The target is the N-acetyltransferase GCN5 from Clostridiaceae.

Target sequence: MRIERNPKIDINELNDLLKTIGWGISSPKKLEDSLNLSWGWITVRDDLNNLIGFVQVLSDGIKHAYILRLLVHKDYQGKGIGTSLMKNLMELLDENNLSPVLLTKPSEESFYSKFGLSRSNNGFISLFKW

Starting minibinder sequence: NEEEERLERLLQFLKFMLEDFLEQAGGYDSENFEENYEEYEQIFIDVAKEIFRDDGYDPEEYEEYLRRQFRKAFEEYQ

A model of the two together, with the target as the first chain:
Amino acid sequence: MRIERNPKIDINELNDLLKTIGWGISSPKKLEDSLNLSWGWITVRDDLNNLIGFVQVLSDGIKHAYILRLLVHKDYQGKGIGTSLMKNLMELLDENNLSPVLLTKPSEESFYSKFGLSRSNNGFISLFKW
Amino acid sequence: NEEEERLERLLQFLKFMLEDFLEQAGGYDSENFEENYEEYEQIFIDVAKEIFRDDGYDPEEYEEYLRRQFRKAFEEYQ
Repeated sequence: MRIERNPKIDINELNDLLKTIGWGISSPKKLEDSLNLSWGWITVRDDLNNLIGFVQVLSDGIKHAYILRLLVHKDYQGKGIGTSLMKNLMELLDENNLSPVLLTKPSEESFYSKFGLSRSNNGFISLFKW
Repeated sequence: NEEEERLERLLQFLKFMLEDFLEQAGGYDSENFEENYEEYEQIFIDVAKEIFRDDGYDPEEYEEYLRRQFRKAFEEYQ
């Protein structure tokens, strides 16, 4: 598996990854605009060069980083790819002195807590690193 | 000036965060999306206040602004 920071990415490839997870498909233009406004992203590819993992970050470039679109290809789930994405992302944020924030469901809390993120008290959970 | 630019970046960051949050909430919980307005508003406001406080701003000074931004984004999401 190959992990890359801020590589060029094919919008159609990213949309195909989104389809495997059952999320709604963003228009190619909307998704492209989102990436162009982003601070960065991380990808994971398998040995056949298929895009199998993705995570995206928005940031003010000063202190805060909002983590969004943590995606693992449906057929590759349960293989530690999400953990690898998050470990690499947290290292990247630490290198740049950025504090992560994430908004997610309560069912996802145990996964993110492994990386030092703690929840705020809401039904749609906010997770922050101390 | 530098402080004004810093505040503008923070507000833009919060705007993008809000838009993404509503897209997630609407896409995932579409049946109850409008019924959960107050819950989603409170989640956003609580997070935004923590971010303001962490950056040295008085979060209570921004609460009315945040509620207006939430309503605007919620209406535009449709």

All structures and binding outcomes here are computed predictions, and none has been measured in an experiment.

## Variant 1: position 46

What happens with D to N at position 46 of the binder, a site in its second helix with no lasting target contact?

Prediction: The mutation is tolerated. N46 makes no steady contact either, so the charge here probably matters little, although binder V47 loses its packing against target L103. The starting design remains the parent, the design on which the next variant is built.

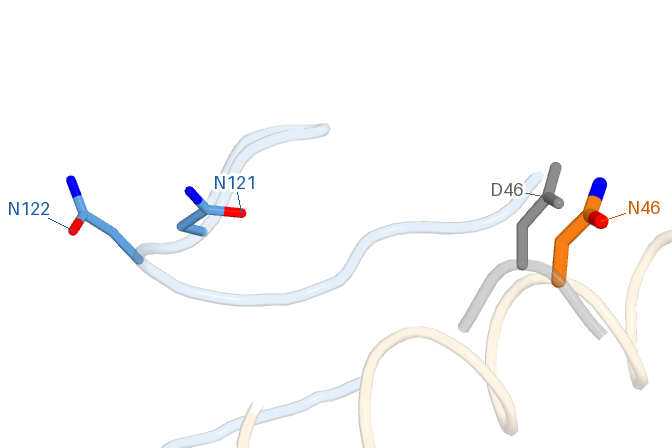
D to N at position 46 near target N121 and N122, with the old side chain in gray, the new one in orange and target residues in blue. Here and below, any dashes link polar atoms that lie close in one sampled model; a bond that most other predictions lack is treated as absent in the text.

## Variant 2: position 42

Binder Q42 also lacks a steady partner on the target. How does Q to E at position 42 fare?

Prediction: This change is harmless but brings no gain. E42 likewise finds no partner, which likely explains why the added charge goes unnoticed. The parent stays.

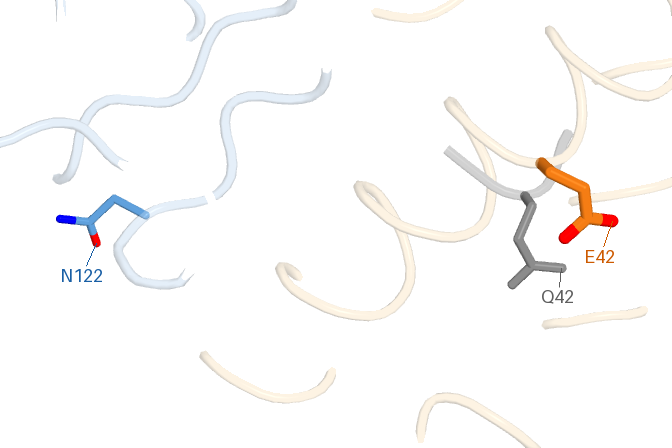
Q to E at position 42, shown with target N122.

## Variant 3: positions 21 and 28

In the first helix, binder F21 rests on target L103 and binder Y28 on target K105. What comes of F to L at position 21 with Y to E at position 28?

Prediction: The pair is advantageous and becomes the parent. The binder shifts, with L21 still on target L103 and E28 just grazing target G22. Binder F16 gains target S34 and binder M17 gains target V101 and L102, while binder I51 leaves target H64. Better seating of the first helix may be the reason, but neither mutation can be credited alone.

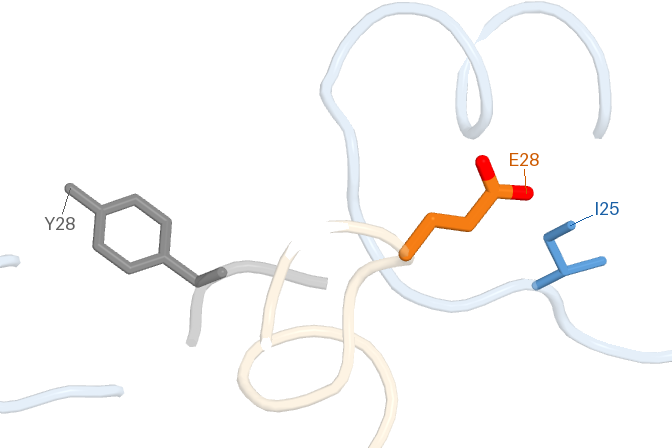
Y to E at position 28 near target I25, with the old binder laid onto the new pose.

## Variant 4: positions 17, 21 and 26

Binder M17 lies against target Y66, L68, V101, L102 and L103. Binder L21 shares that last contact, and binder G26 brushes target G24. What if we combine M to Y at position 17, L to H at position 21 and G to D at position 26?

Prediction: The combination is severely damaging and is dropped. No reliable binding arrangement emerges, so there are no new contacts to read. A rigid tyrosine and a polar histidine may fit poorly on this largely hydrophobic patch, though the aspartate could also contribute.

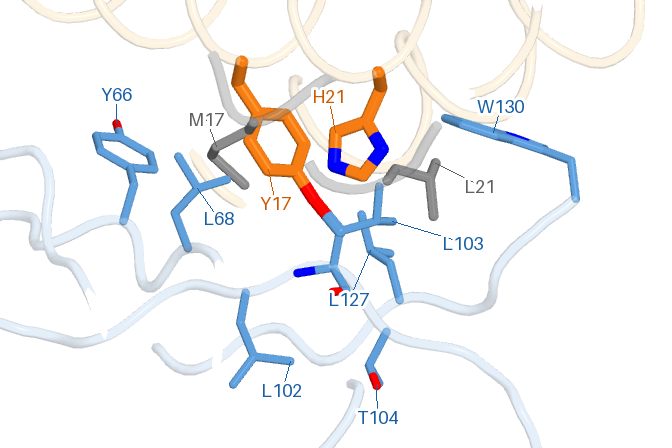
M to Y at position 17 and L to H at position 21, with target residues including Y66, L68, L102 and L103.

## Variant 5: position 20

Binder D20 sits against target L68 and R69 and hydrogen-bonds to the backbone of R69. What does D to L at position 20 do?

Prediction: In this parent it is very harmful, and it is not kept. L20 touches the same two residues but cannot make the hydrogen bond. The binder moves, and its M17 loses target V101, L102 and L103. In this setting, leucine seems to give up a polar anchor without finding new packing in return.

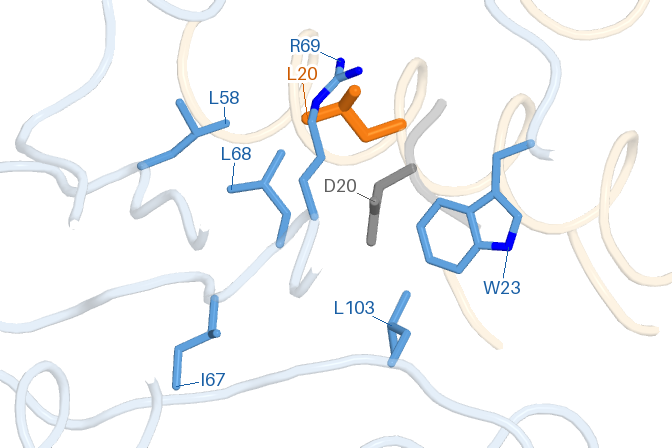
D to L at position 20, with target residues including L58, L68, R69 and L103.

## Variant 6: position 50

Binder E50, in the second helix, only skims target N121. Does E to Q at position 50 matter?

Prediction: The swap is tolerated, and the parent is unchanged. Q50 has no lasting contact, while binder D54 trades its salt bridge with target K63 for packing on target H64. Position 50 appears too peripheral to count for much.

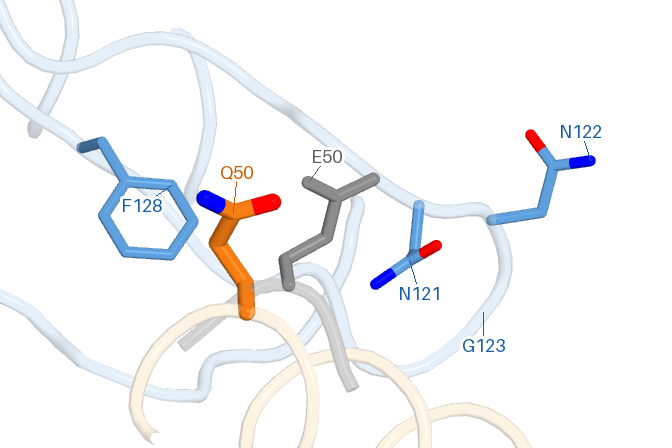
E to Q at position 50, with target N121, N122, G123 and F128.

## Variant 7: positions 13, 18 and 44

Binder F13 covers target L58, S59, D60 and Y66, while binder L18 and F44 each graze target L103. What follows from F to V at position 13, L to V at position 18 and F to Q at position 44?

Prediction: Together they are strongly damaging and are discarded. V13 keeps only target L58 and Y66, and V18 and Q44 have no steady target contact. Binder M17 loses target V101 and L102, and binder D20 loses its hydrogen bond. Valine probably covers too little surface at 13, and the other two mutations may loosen the binder's own core.

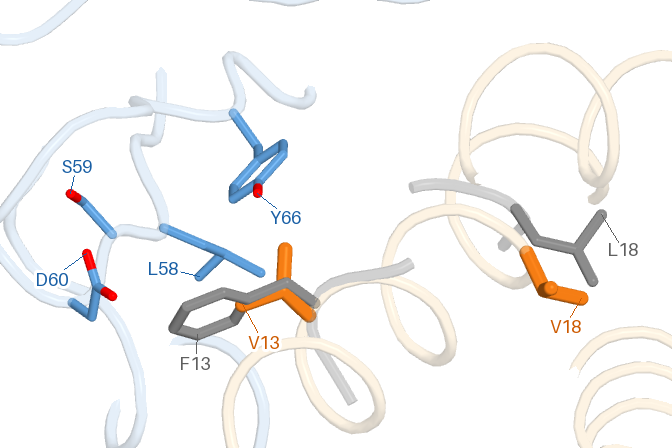
F to V at position 13 and L to V at position 18, with target L58, S59, D60 and Y66.

## Variant 8: position 23

Binder E23 forms a salt bridge with target R69, a hydrogen bond to target S26 and a backbone-to-backbone bond with target G24. What is the effect of E to Q at position 23?

Prediction: Losing the charge is harmless, though no improvement, so the parent stands. Q23 keeps the backbone bond, hydrogen-bonds to target R69 and the G24 backbone, and packs against target L18, W23 and G24. These contacts plausibly make up for the salt bridge.

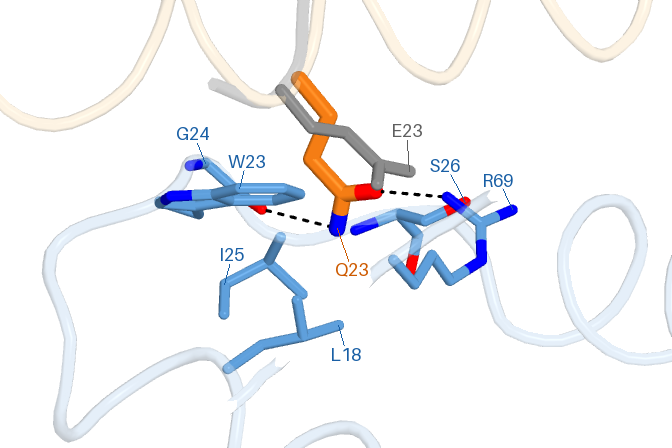
E to Q at position 23, with target residues including W23, G24, S26 and R69.

## Variant 9: position 47

Binder V47 leans on target L103 from the second helix. How does V to A at position 47 turn out?

Prediction: The smaller side chain is tolerated, without displacing the parent. A47 hardly reaches target L103, and binder Y77 gains a hydrogen bond to the backbone of target I25. Either the valine contact is minor or the new bond offsets its loss.

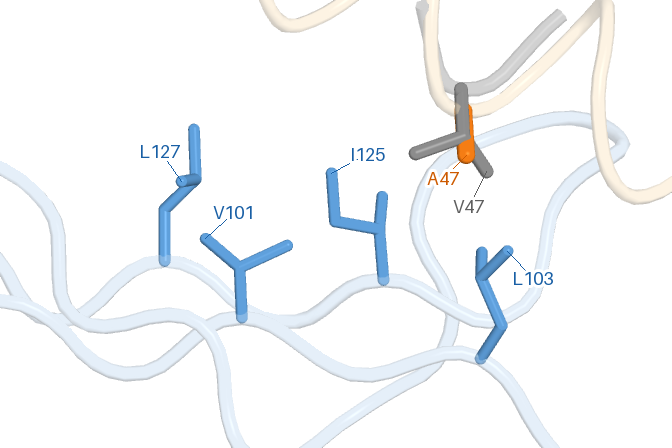
V to A at position 47, with target V101, L103, I125 and L127.

## Variant 10: positions 16, 20 and 21

Binder F16 touches target S34, L37 and L58. Binder D20 contacts target L68 and R69, bonding to the latter's backbone, and binder L21 meets target L103. What about F to L at position 16, D to Q at position 20 and L to Y at position 21?

Prediction: This trio is helpful and is carried forward. L16 keeps target L37 and L58, and Y21 keeps target L103. Q20 adds target W23 but lacks the backbone bond. Binder E28 now packs against and hydrogen-bonds to target W23 and forms a salt bridge with target K105. These gains may outweigh binder M17 losing target V101 and L102, though the mutations' separate roles are unknown.

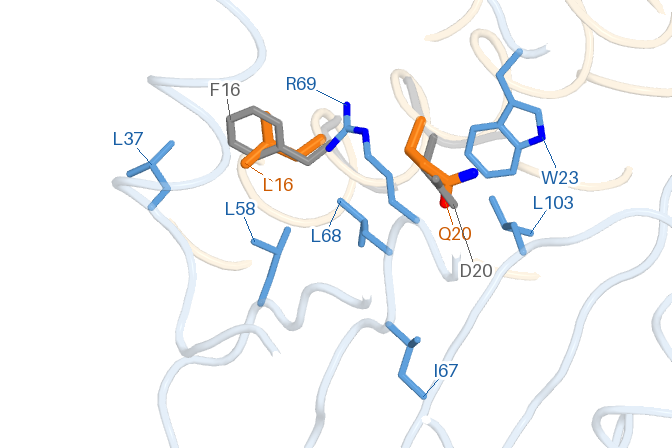
D to Q at position 20 and F to L at position 16, with target residues including W23, L37, L58, L68 and R69.

## Variant 11: position 13

Binder F13 still lies across target L58, S59, D60 and Y66. What does F to L at position 13 do by itself?

Prediction: The mutation is harmful, so phenylalanine stays. L13 touches the same residues, so the contacts alone do not explain the loss. A broad, flat ring may cover this surface more closely than a branched side chain, which would also fit variant 7.

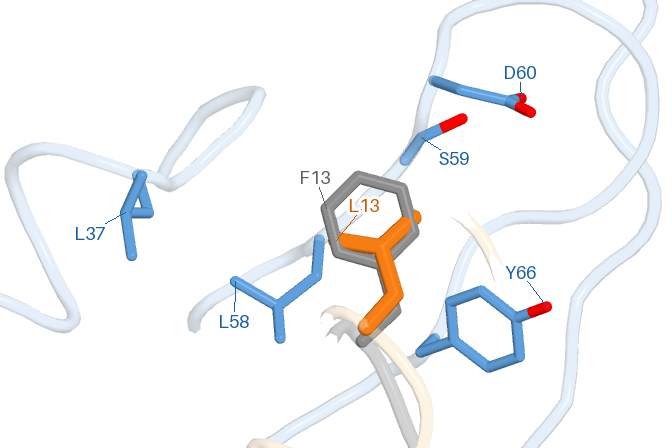
F to L at position 13, with target L37, L58, S59, D60 and Y66.

## Variant 12: positions 19, 43 and 77

Binder E19 has no steady target contact, binder I43 grazes target L103, and binder Y77, in the third helix, grazes target G24. What results from E to W at position 19, I to A at position 43 and Y to F at position 77?

Prediction: The set is advantageous and gives the next parent. W19 packs on target K30 and hydrogen-bonds to target S26, A43 meets target N122, and F77 settles on target G24. Binder Q20 leaves target W23 but bonds to the backbones of target R69 and L103. A wider interface is a likely reason, with the credit undivided among the mutations.

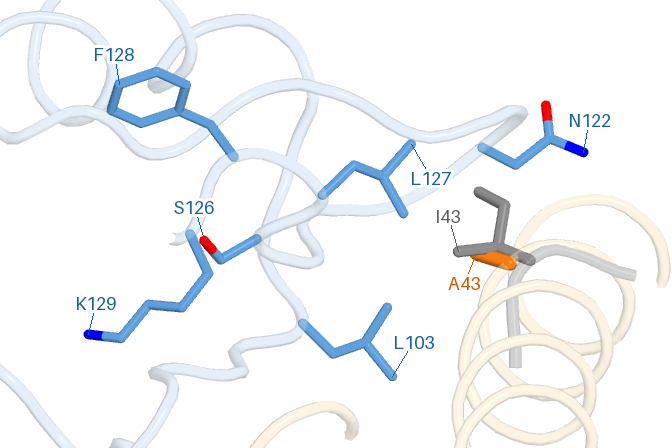
I to A at position 43, with target residues including L103, N122, S126 and L127.

## Variant 13: position 20

Binder Q20 now packs on target L68 and R69 and hydrogen-bonds to the backbones of target R69 and L103. What happens with Q to L at position 20?

Prediction: Here leucine is helpful, and the variant becomes the parent. The binder shifts, placing L20 among target S34, L37, L58 and L68. Binder F13 exchanges target D60 for H64 and A65, and binder R9 reaches target I62. Unlike in variant 5, leucine finds a hydrophobic cluster that can repay the lost hydrogen bonds. The intervening mutations, perhaps including the smaller residue at 16, probably make this arrangement accessible.

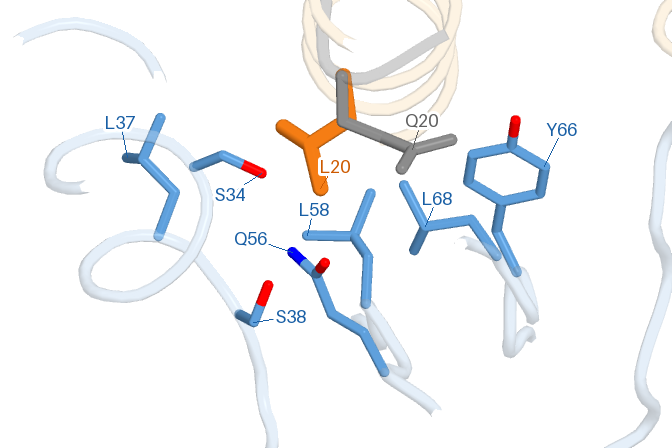
Q to L at position 20 with target residues including S34, L37, L58 and L68, the old binder laid onto the new pose.

## Variant 14: positions 20, 27 and 43

Binder L20 sits among target S34, L37, L58 and L68. Binder G27 shares a backbone hydrogen bond with target G24, and binder A43 just reaches target L103. How do L to I at position 20, G to D at position 27 and A to G at position 43 fare?

Prediction: They are highly damaging and are not retained. The binder moves, leaving I20 on target L68 and R69, and the contacts with target I62, H64 and A65 gained by binder R9 and F13 disappear. D27 touches target W23 and bonds to the G24 backbone, while G43 bonds to target S126. Leaving the leucine cluster is a plausible cause, but any of the mutations could drive the move.

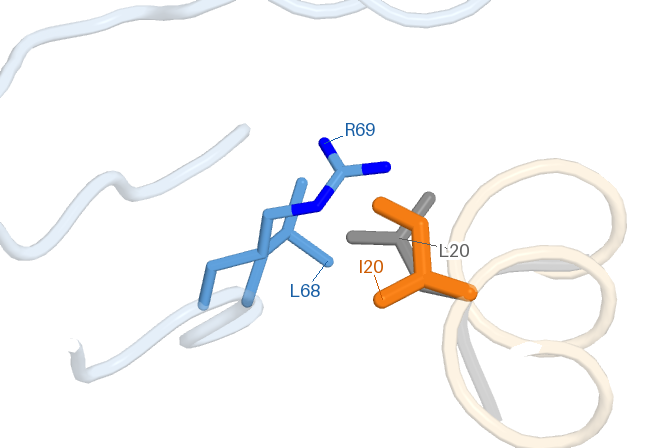
L to I at position 20 with target L68 and R69, the old binder laid onto the new pose.

## Variant 15: positions 17, 27 and 76

Binder M17 rests on target Y66, binder G27 bonds backbone to backbone with target G24, and binder E76 makes a backbone hydrogen bond to target K30. What comes of M to I at position 17, G to H at position 27 and E to W at position 76?

Prediction: The result is very harmful, and the parent stays. I17 keeps target Y66, H27 lies on target W23 without the backbone bond, and W76 has no steady contact. As the binder shifts, its W19 loses target D33 and S34. A side chain at 27 may obstruct the close approach glycine allows, though this is not tested alone.

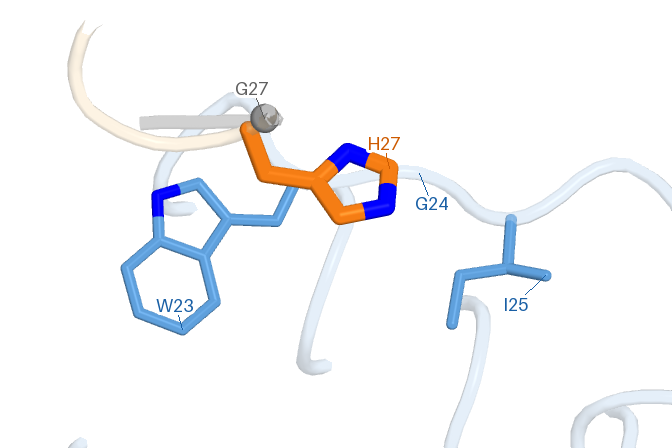
G to H at position 27 with target W23, G24 and I25, the old binder laid onto the new pose.

## Variant 16: positions 21 and 23

Binder Y21 spans target Y66 and L103. Binder E23 packs on target K30, hydrogen-bonds to target S26 and pairs with target R69. What is the effect of Y to H at position 21 with E to I at position 23?

Prediction: The pair is severely damaging and is set aside. H21 keeps only target L103, and I23 touches target K30 and S34 with no polar bonds. Binder W19 loses target K30, D33 and S34. Isoleucine may crowd out the tryptophan while failing to serve the polar partners that both glutamate and glutamine could, and histidine may add to the loss.

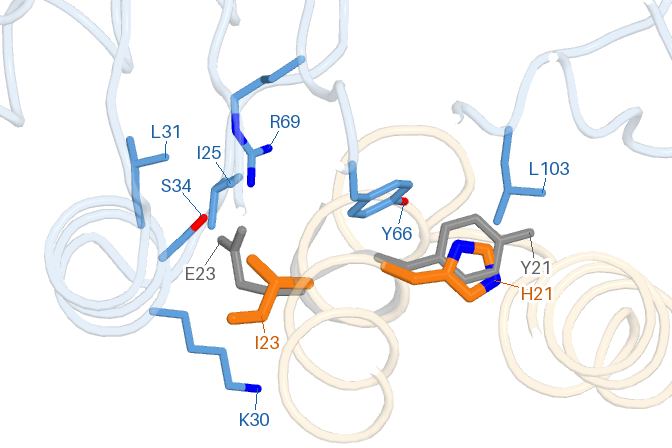
E to I at position 23 and Y to H at position 21, with target residues including K30, S34, Y66, R69 and L103.

## What the target wants

The best design overall is variant 13, which combines the surviving mutations from variants 3, 10, 12 and 13. It is predicted to bind far better than the start, with a confidently modelled interface.

Final sequence: NEEEERLERLLQFLKLMLWLYLEQAGGEDSENFEENYEEYEQAFIDVAKEIFRDDGYDPEEYEEYLRRQFRKAFEEFQ

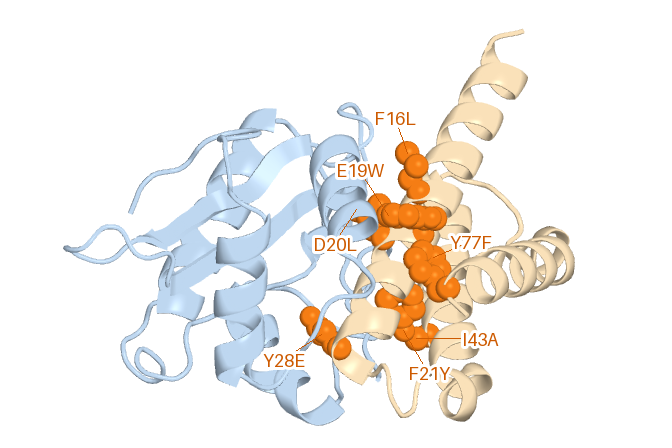
The whole final complex, with the target in pale blue, the binder in pale orange and side chains that differ from the start as orange spheres.

The predictions favor a hydrophobic face on the binder's first helix. Phenylalanine at 13 covers target L58, S59, H64 and A65. Leucines at 16 and 20 meet target L37 and L58, although leucine at 20 is favored only in the later background, where it reaches that cluster. M17 and Y21 cover target Y66, with Y21 extending to L103, and W19 lies along the target helix from K30 to L37.

Beside this face, the predictions favor a polar side chain at 23 for target R69, and probably glycine at 27 for the backbone bond to target G24. From the second helix, binder D54 and D55 pair with target K63, though neither is mutated here. Positions 42, 46, 47 and 50 accept modest changes with little predicted effect.

The clearest thing to avoid is a smaller side chain at 13. Histidine at 21, isoleucine at 20 or 23, and replacements for M17 or G27 also look risky, but each appears only alongside other mutations.